# Interface substitutions in a nanobody against a Pedobacter response regulator

## The starting design and its site

The starting design is a 115-residue nanobody (VHH) that sits against a largely helical surface of a response regulator from Pedobacter. All structures and outcomes described here are predicted, and none rests on a binding measurement.

Target sequence: MDLHLENMHQVILIDDDPTHHYLAEALIKHHKVLEDYRSYIDPKAALIDLVDAYYTTGQLPDIILLDLNMPGVSGWEFLEMFENLRALINKDIKVFIVTSSIDPNDKAKSQFYSAVKGFYSKPLSSEILKAVASSSSEK

Starting nanobody: QVQLQESGGGLVQAGGSLRLSCAASGSISSNNLMTWYRQAPGKQREWVATMFSNGFTLYASSVEGRFTLSRDNAKNTVYLQMNSLKPEDTAVYYCNLAFDRRQYWGQGTQVTVSS

Predicted structure:
């Protein structure tokens, strides 16, 4: 069964590193595993767009790929606000952490956020994208 | 049932200040969003600012640094302190409360900033 024929996914990436966005876009286009891709260097801008979409169009993503270590608003601060917003939404939006953190406490901490469905180390890879797409399509 | 009442609007000179209030009555869960929108005549509704239940705030770029949200949980009231007002801030300001997959809107309060 061809993944791109059954259930195309809308994905956003939140990561302050422009190089990671370039990699993610290339991988998504090459493998055709996700339908739409939007990217945010600034997690605050992502939150603004999510809040606005909630109030207006209802056009919310299926998947958020999230870095933890970002200046200004960290990935953890993003998760706190997103959990608050997610409780209001009638859509199962899944978060997958993709980070360069090597702190074992970060994986443990991530498990306290119900929206978080996976924890992966950078760099993003074809294997990670396929795992994310498969996990999001089931259920 | 939940009701929202905005207040604090009025006429002010450019450079002046106003403080808007949005008071909520009824049973409200602690996990909520409080949002201010504004609408000028002939224009689309514009997002202004949002306060999350943990106290984190987001502002539109057009108002950041000039407007400040605060909350009094005991009174179920959110405030929008508007400083350094400009004629382009003239609009009807609406508050919104979202919780338990529902949204509640106030009736709006007029803010007019004269040059």
């Amino acid at each position: 069964m061809d993944l791109h024929l059954e259930n195309m996914h809308q994905v956003i990436l939140i990561d302050d590193d422009p190089t990671h966005h370039y990699l993610a876009e290339a991988l998504i286009k090459h493998h055709k595993v996700l339908e739409d891709y939007r990217s945010y260097i600034d997690p605050k801008a992502a939150l603004i767009d999510l809040v606005d979409a909630y109030y207006t169009t209802g056009q919310l993503p299926d998947i958020i790929l999230l870095d933890l270590n970002m200046p200004g608003v960290s990935g953890w601060e993003f998760l706190e606000m997103f959990e608050n917003l997610r409780a209001l939404i009638n859509k199962d939006i899944k978060v997958f952490i993709v980070t360069s953190s090597i702190d074992p406490n970060d994986k443990a901490k991530s498990q306290f956020y119900s929206a978080v469905k996976g924890f992966y180390s950078k760099p993003l890879s074809s294997e990670i994208l396929k795992a994310v797409a498969s996990s999001s399509s089931e259920k | 049932q939940v009701q929202l009442q905005e207040s604090g609007g009025g006429l002010v000179q450019a450079g002046g200040s106003l403080r808007l209030s949005c008071a909520a009555s009824g049973s409200i869960s602690s996990n909520n969003l409080m949002t201010w929108y504004r609408q000028a005549p002939g224009k689309q509704r514009e997002w202004v600012a949002t306060m999350f239940s943990n106290g984190f705030t987001l502002y539109a770029s057009s108002v950041e640094g000039r407007f400040t949200l605060s909350r009094d949980n005991a009174k179920n009231t959110v405030y929008l302190q508007m400083n350094s007002l400009k004629p382009e801030d003239t609009a009807v300001y609406y508050c919104n409360l979202a919780f338990d997959r529902r949204q509640y809107w106030g009736q709006g309060t007029q803010v007019t900033v004269s040059s």

Numbering is sequential along each chain and follows no antibody scheme. Target Tyr55 is surrounded by binder Thr35 (CDR1), Tyr37 (framework), Asn96 and Gln103 (both CDR3), with hydrogen bonds from Thr35 and Asn96. Binder Ala98 lies against the neighbouring target Tyr54.

In the binder's CDR2, Phe52 and Phe56 cover target Met81, Phe52 and Ser53 engage target Asn84, and Leu58 rests on target Lys44, Leu47 and Ile48. From the framework, Trp47 meets target Ile48 and Glu64 forms a salt bridge with target Lys44. Binder Leu33 and Arg101 both contact target Leu88.

Each variant is compared with its parent, the best design at that point.

## The Met81 and Leu88 patches

Binding to the target is examined for the F52L+F99L+R101F variant, and the predicted result is a large loss relative to the parent. In the parent, binder Phe52 covers target Met81 and Asn84, Phe99 grazes target Leu88, and Arg101 hydrogen-bonds to target Asn90. The variant cannot be placed reliably on the target, so its contacts are unknown. Losing the ring at position 52 is a plausible cost, but the three substitutions cannot be separated.

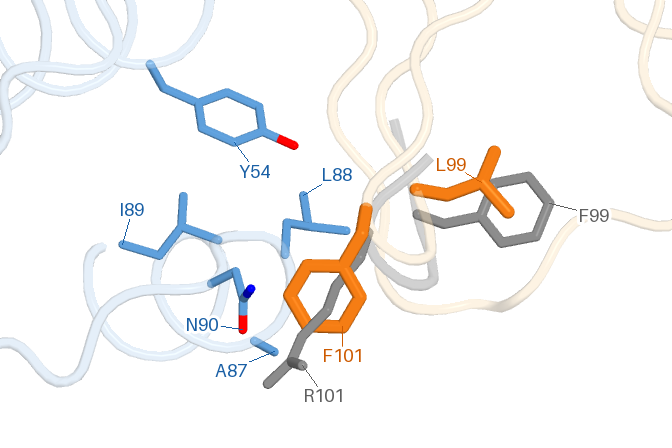
R101F and F99L near target Tyr54, Leu88 and Asn90, with old side chains in gray, new ones in orange and target residues in blue. Only one of the repeated predictions is pictured each time, with dashes for its possible hydrogen bonds; the text counts only contacts that most of the models share.

F52I is expected to weaken the complex with the target. The binder adopts a different pose, in which Ile52 meets target Val51 instead of Met81 and Asn84. A flat aromatic ring pairs well with methionine, and the smaller, β-branched isoleucine probably cannot hold CDR2 over the same surface.

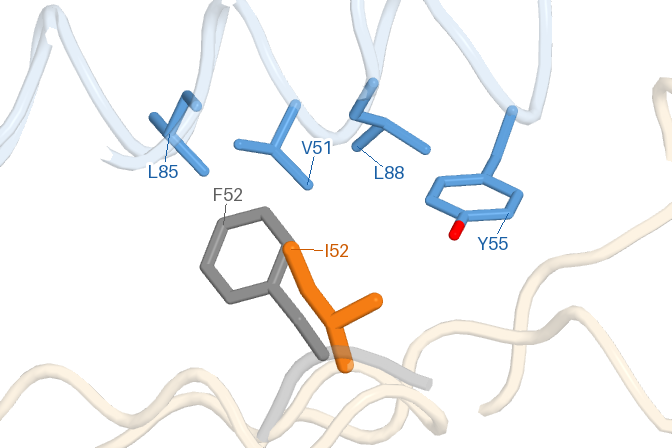
F52I with target Val51, Tyr55, Leu85 and Leu88, the old binder superposed on the new pose.

Relative to the parent, L58I+A98Q makes the nanobody a poorer predicted binder. Binder Ile58 keeps target Leu47 and Ile48 but exchanges Lys44 for Val51, while binder residue 98 moves from target Tyr54 to Leu88. Although binder Trp47 gains contact with target Val51, Asp52 and Tyr55, binder Thr35 and Asn96 lose their hydrogen bonds to Tyr55. That disruption may explain the loss, without showing which substitution causes it.

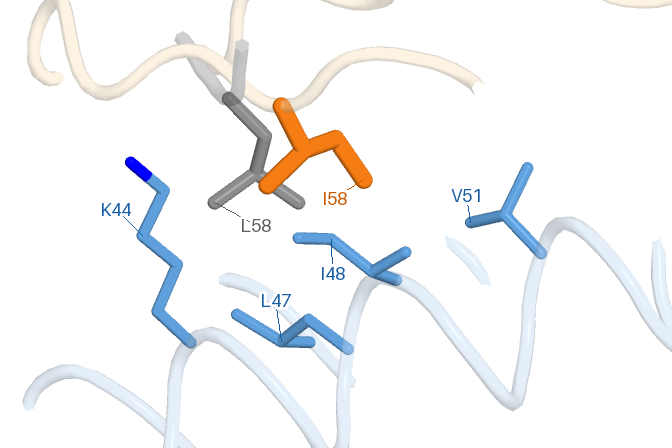
L58I beside target Lys44, Leu47, Ile48 and Val51.

T35Q+R101N, compared with the parent, is predicted to reduce affinity sharply. Binder Gln35 gives up the threonine's hydrogen bond and packing with target Tyr55 and only skims Val51 and Leu88. Binder Asn101, shorter than arginine, has merely glancing contacts around target Asn90. The bond from binder Asn96 to target Tyr55 and the salt bridge from binder Glu64 also disappear. New packing by binder Leu33 and Trp47 apparently cannot replace these polar anchors.

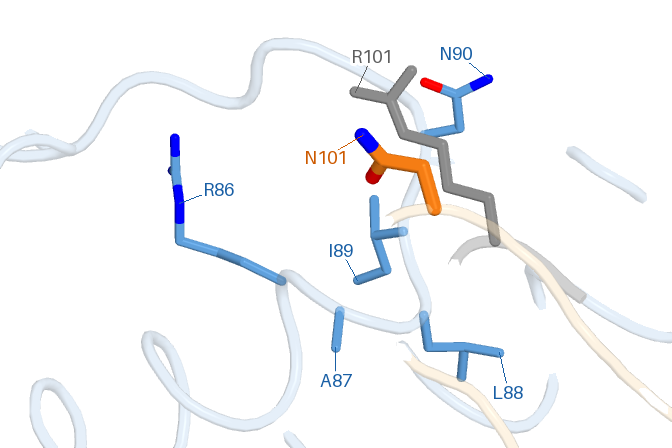
R101N beside the target segment from Arg86 to Asn90.

For N32Y+S53N+R101L, the computed result is a gain in binding over the parent. Binder Tyr32, like the asparagine before it, only brushes target Asn84. Binder Asn53 keeps the backbone hydrogen bond to that residue and replaces the serine's additional hydrogen bond with packing. Binder Leu101 gives up target Asn90 and lies against Leu88 and Ile89, while binder Phe56 gains target Glu77. Leucine is a reasonable match for two aliphatic neighbours, although no single substitution can be credited. All three are carried forward.

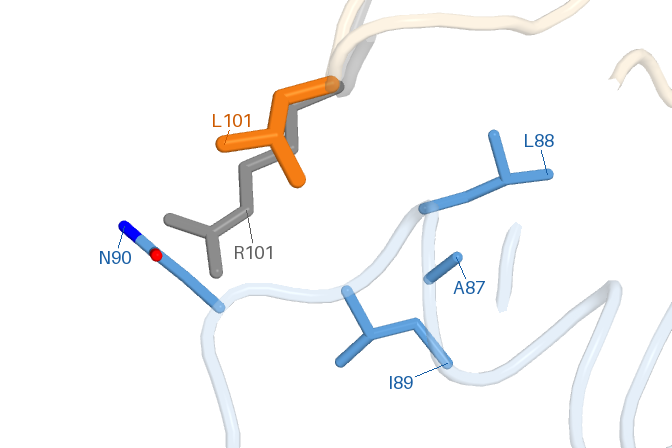
R101L beside target Ala87, Leu88, Ile89 and Asn90.

## Around Tyr55 and the neighbouring helical surface

In this new parent, L33I is expected to weaken the complex. Binder Leu33 contacts target Leu88, whereas Ile33 reaches Asn84 and Leu85 as well. The contacts do not explain the loss, and they show that touching more of the target need not improve a design.

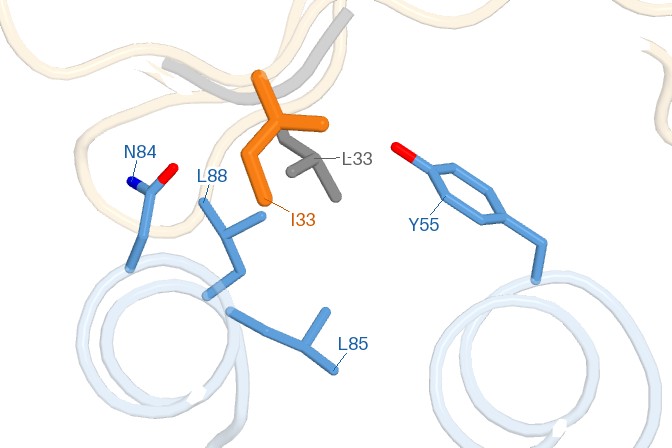
L33I among target Tyr55, Asn84, Leu85 and Leu88.

Relative to the parent, A98Q makes the nanobody a far poorer binder in the prediction. The methyl group of binder Ala98 fits against target Tyr54 and Leu88, and with glutamine there no dependable binding arrangement emerges. The site probably has little room for a long polar side chain, which would also fit the earlier loss with L58I+A98Q.

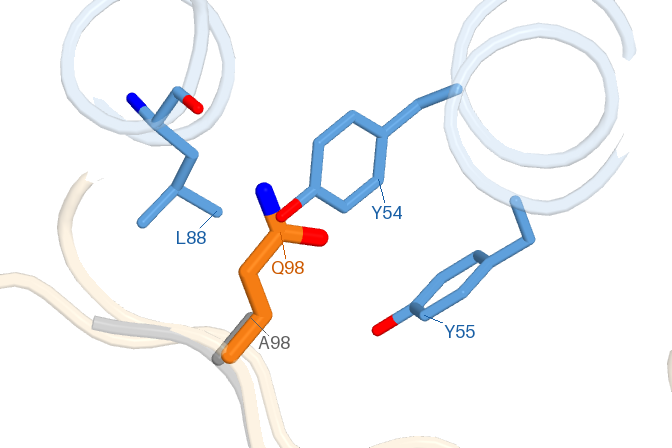
A98Q with target Tyr54, Tyr55 and Leu88, the variant superposed on the parent's pose.

N96D, compared with the parent, is predicted to enhance affinity for the target. Binder Asp96 keeps both the hydrogen bond and the packing with target Tyr55, but the pose shifts. Binder Arg45 now lies against Tyr55 and bonds to its backbone, and binder Asn31 switches to a backbone hydrogen bond with target Asn84. Binder Thr35 loses its bond to target Tyr55, and binder Phe56 leaves target Glu77. A carboxylate may accept the tyrosine's hydroxyl bond more strongly than an amide does, though the new seating could matter as much. N96D is carried forward.

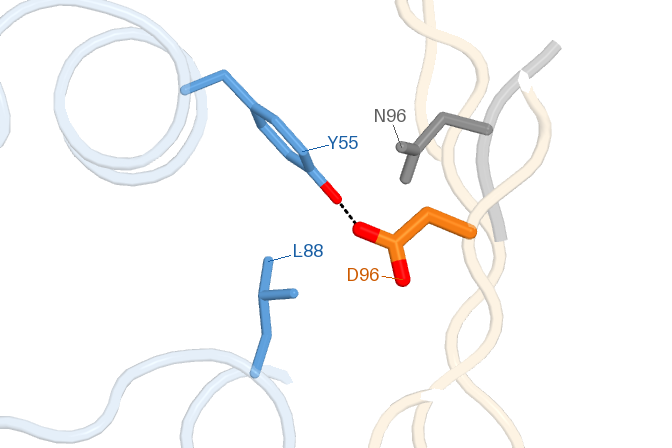
N96D beside target Tyr55 and Leu88.

Binding is next examined for L33I+L58I, and the modelled result is a gain over the parent. Binder residue 33 keeps target Asn84 and Leu85 but releases Leu88. Binder Ile58 covers target Lys44, Leu47 and Ile48 just as leucine does, and binder Phe52 gains Leu47. These small changes suggest a better fit without clearly accounting for it. Both substitutions appear earlier in losing variants, so their value seems to depend on context, perhaps their pairing or the pose that accompanies Asp96. Both are carried forward.

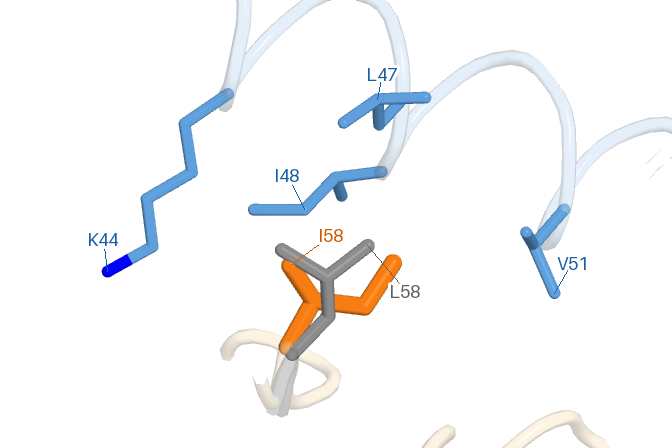
L58I against target Lys44, Leu47, Ile48 and Val51.

## The rim near Asn84 and Ala87

F99M is expected to leave the strength of the complex about unchanged. Binder Phe99 makes only marginal contact with target Ala87, and Met99 has no persistent partner. The ring therefore seems to contribute little, and the parent is retained.

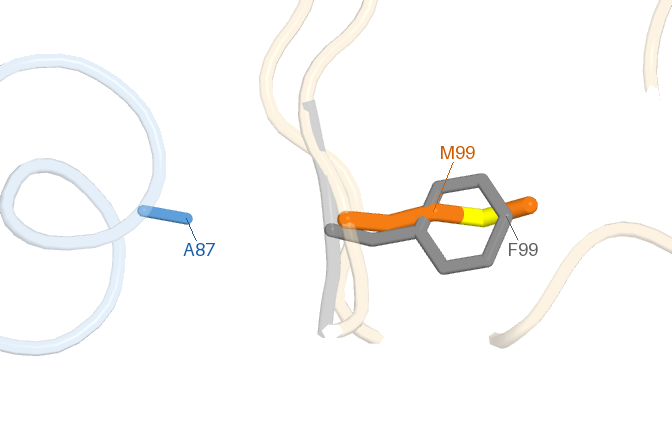
F99M near target Ala87.

Relative to the parent, Y32R+N54H gives a poorer predicted binder. In the parent, binder Tyr32 and Asn54 lightly touch target Asn84 and Met81, respectively. The variant sits differently, with Arg32 against target Ile48 and His54 against target Asp52 and Tyr55, hydrogen-bonded to the aspartate. These contacts look reasonable individually, but they presumably come at the expense of a better overall pose.

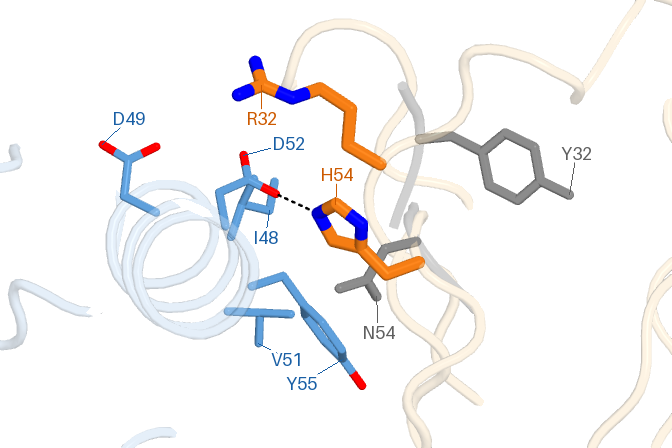
N54H and Y32R with target Ile48, Asp52 and Tyr55, the old binder superposed on the new pose.

N53S+Q103L, compared with the parent, is predicted to roughly preserve affinity. The restored binder Ser53 keeps the backbone bond to target Asn84 and trades packing for another hydrogen bond. Binder Gln103 rests on target Leu88, whereas Leu103 only grazes it and Tyr54. Unless opposing effects cancel, either small polar residue serves at position 53. Neither substitution is kept.

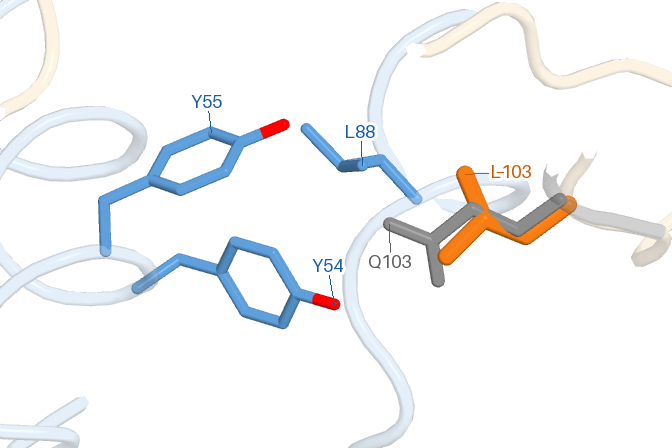
Q103L near target Tyr54, Tyr55 and Leu88.

## The helical face and its edges

For T35Y, the computed result is a large loss of binding relative to the parent. Binder Thr35 contacts target Tyr55, while Tyr35 extends to Val51, Leu85 and Leu88 too. Despite this wider reach, the bulky ring probably crowds the centre of the interface. The loss with T35Q+R101N is consistent with a preference for a small residue here.

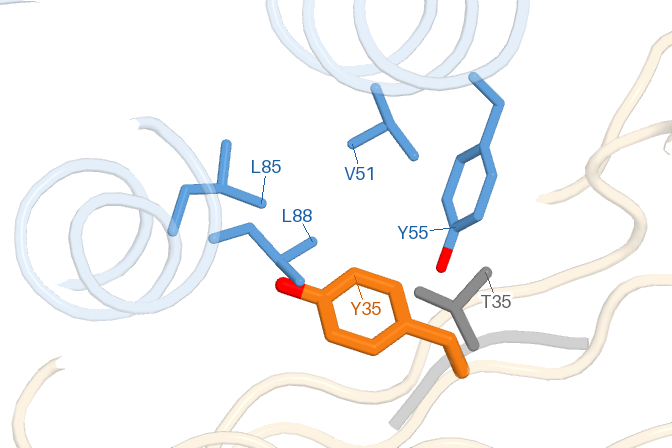
T35Y among target Val51, Tyr55, Leu85 and Leu88.

F99G is expected to leave the complex about as stable as the parent's. Binder Gly99 still skims target Ala87, although binder Gln103 loses its contact with target Leu88. Together with F99M, this suggests that the side chain at position 99 is dispensable for the interface. The parent is retained.

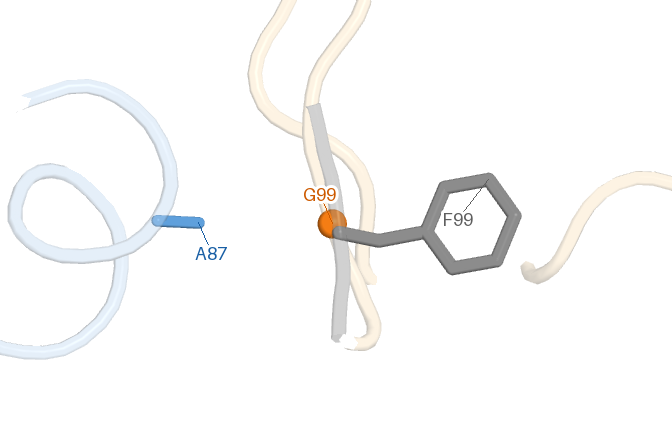
F99G near target Ala87.

Relative to the parent, F56M+I58V+D96E makes the nanobody a poorer binder in the model. Binder Met56 keeps target Lys44 and Met81 but loses Val73, and the shorter binder Val58 loses target Leu47. Binder Glu96 preserves the bond to target Tyr55 and reaches Leu88. Elsewhere, binder Gln103 gains a hydrogen bond to the backbone of target Leu88, and binder Phe52 leaves target Asn84. Thinner hydrophobic packing by CDR2 is a plausible cause, but the longer acid may also contribute.

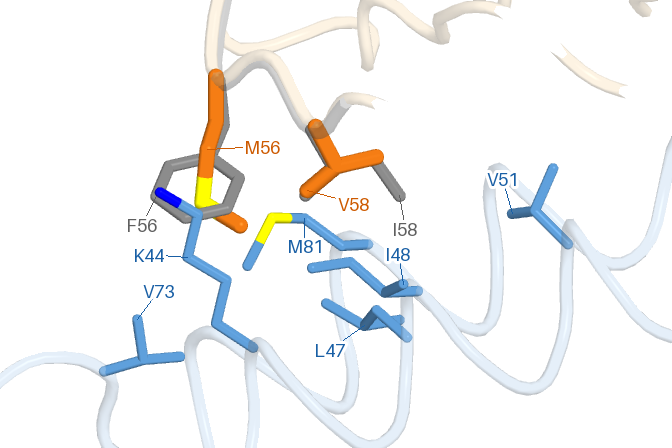
F56M and I58V with target Lys44, Leu47, Ile48, Val73 and Met81.

## The interface as a whole

The best design is the L33I+L58I variant, which differs from the start by N32Y+L33I+S53N+L58I+N96D+R101L. It is predicted to bind far better than the starting nanobody, and its interface is modelled with confidence.

Final sequence: QVQLQESGGGLVQAGGSLRLSCAASGSISSNYIMTWYRQAPGKQREWVATMFNNGFTIYASSVEGRFTLSRDNAKNTVYLQMNSLKPEDTAVYYCDLAFDLRQYWGQGTQVTVSS

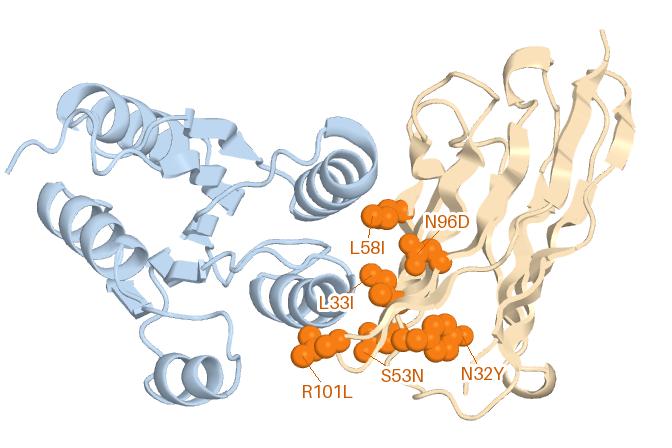
The whole final complex, with the target in pale blue, the binder in pale orange and side chains that differ from the start as orange spheres.

The predictions favor a binder that encloses target Tyr55, using a compact Thr35, a short hydrogen-bond acceptor in Asp96, and framework Tyr37, Arg45 and Trp47. They also favor full hydrophobic coverage by CDR2, with aromatic Phe52 and Phe56 over target Met81 and Ile58 against target Lys44, Leu47 and Ile48. Target Asn84 is held by backbone hydrogen bonds with binder residues 31 and 53, and a small binder Ala98 suits the surface at target Ala87 and Leu88. Binder Ile33, against target Asn84 and Leu85, is favored only in the design that also carries Ile58 and Asp96. Binder position 99 tolerates very different residues.

The predictions argue against enlarging binder positions 35 or 98, removing the ring at 52, or trimming 56 and 58 together, though the last is tested only alongside D96E. Added contacts are not in themselves an advantage, particularly when they crowd target Tyr55 or draw the binder into a different pose.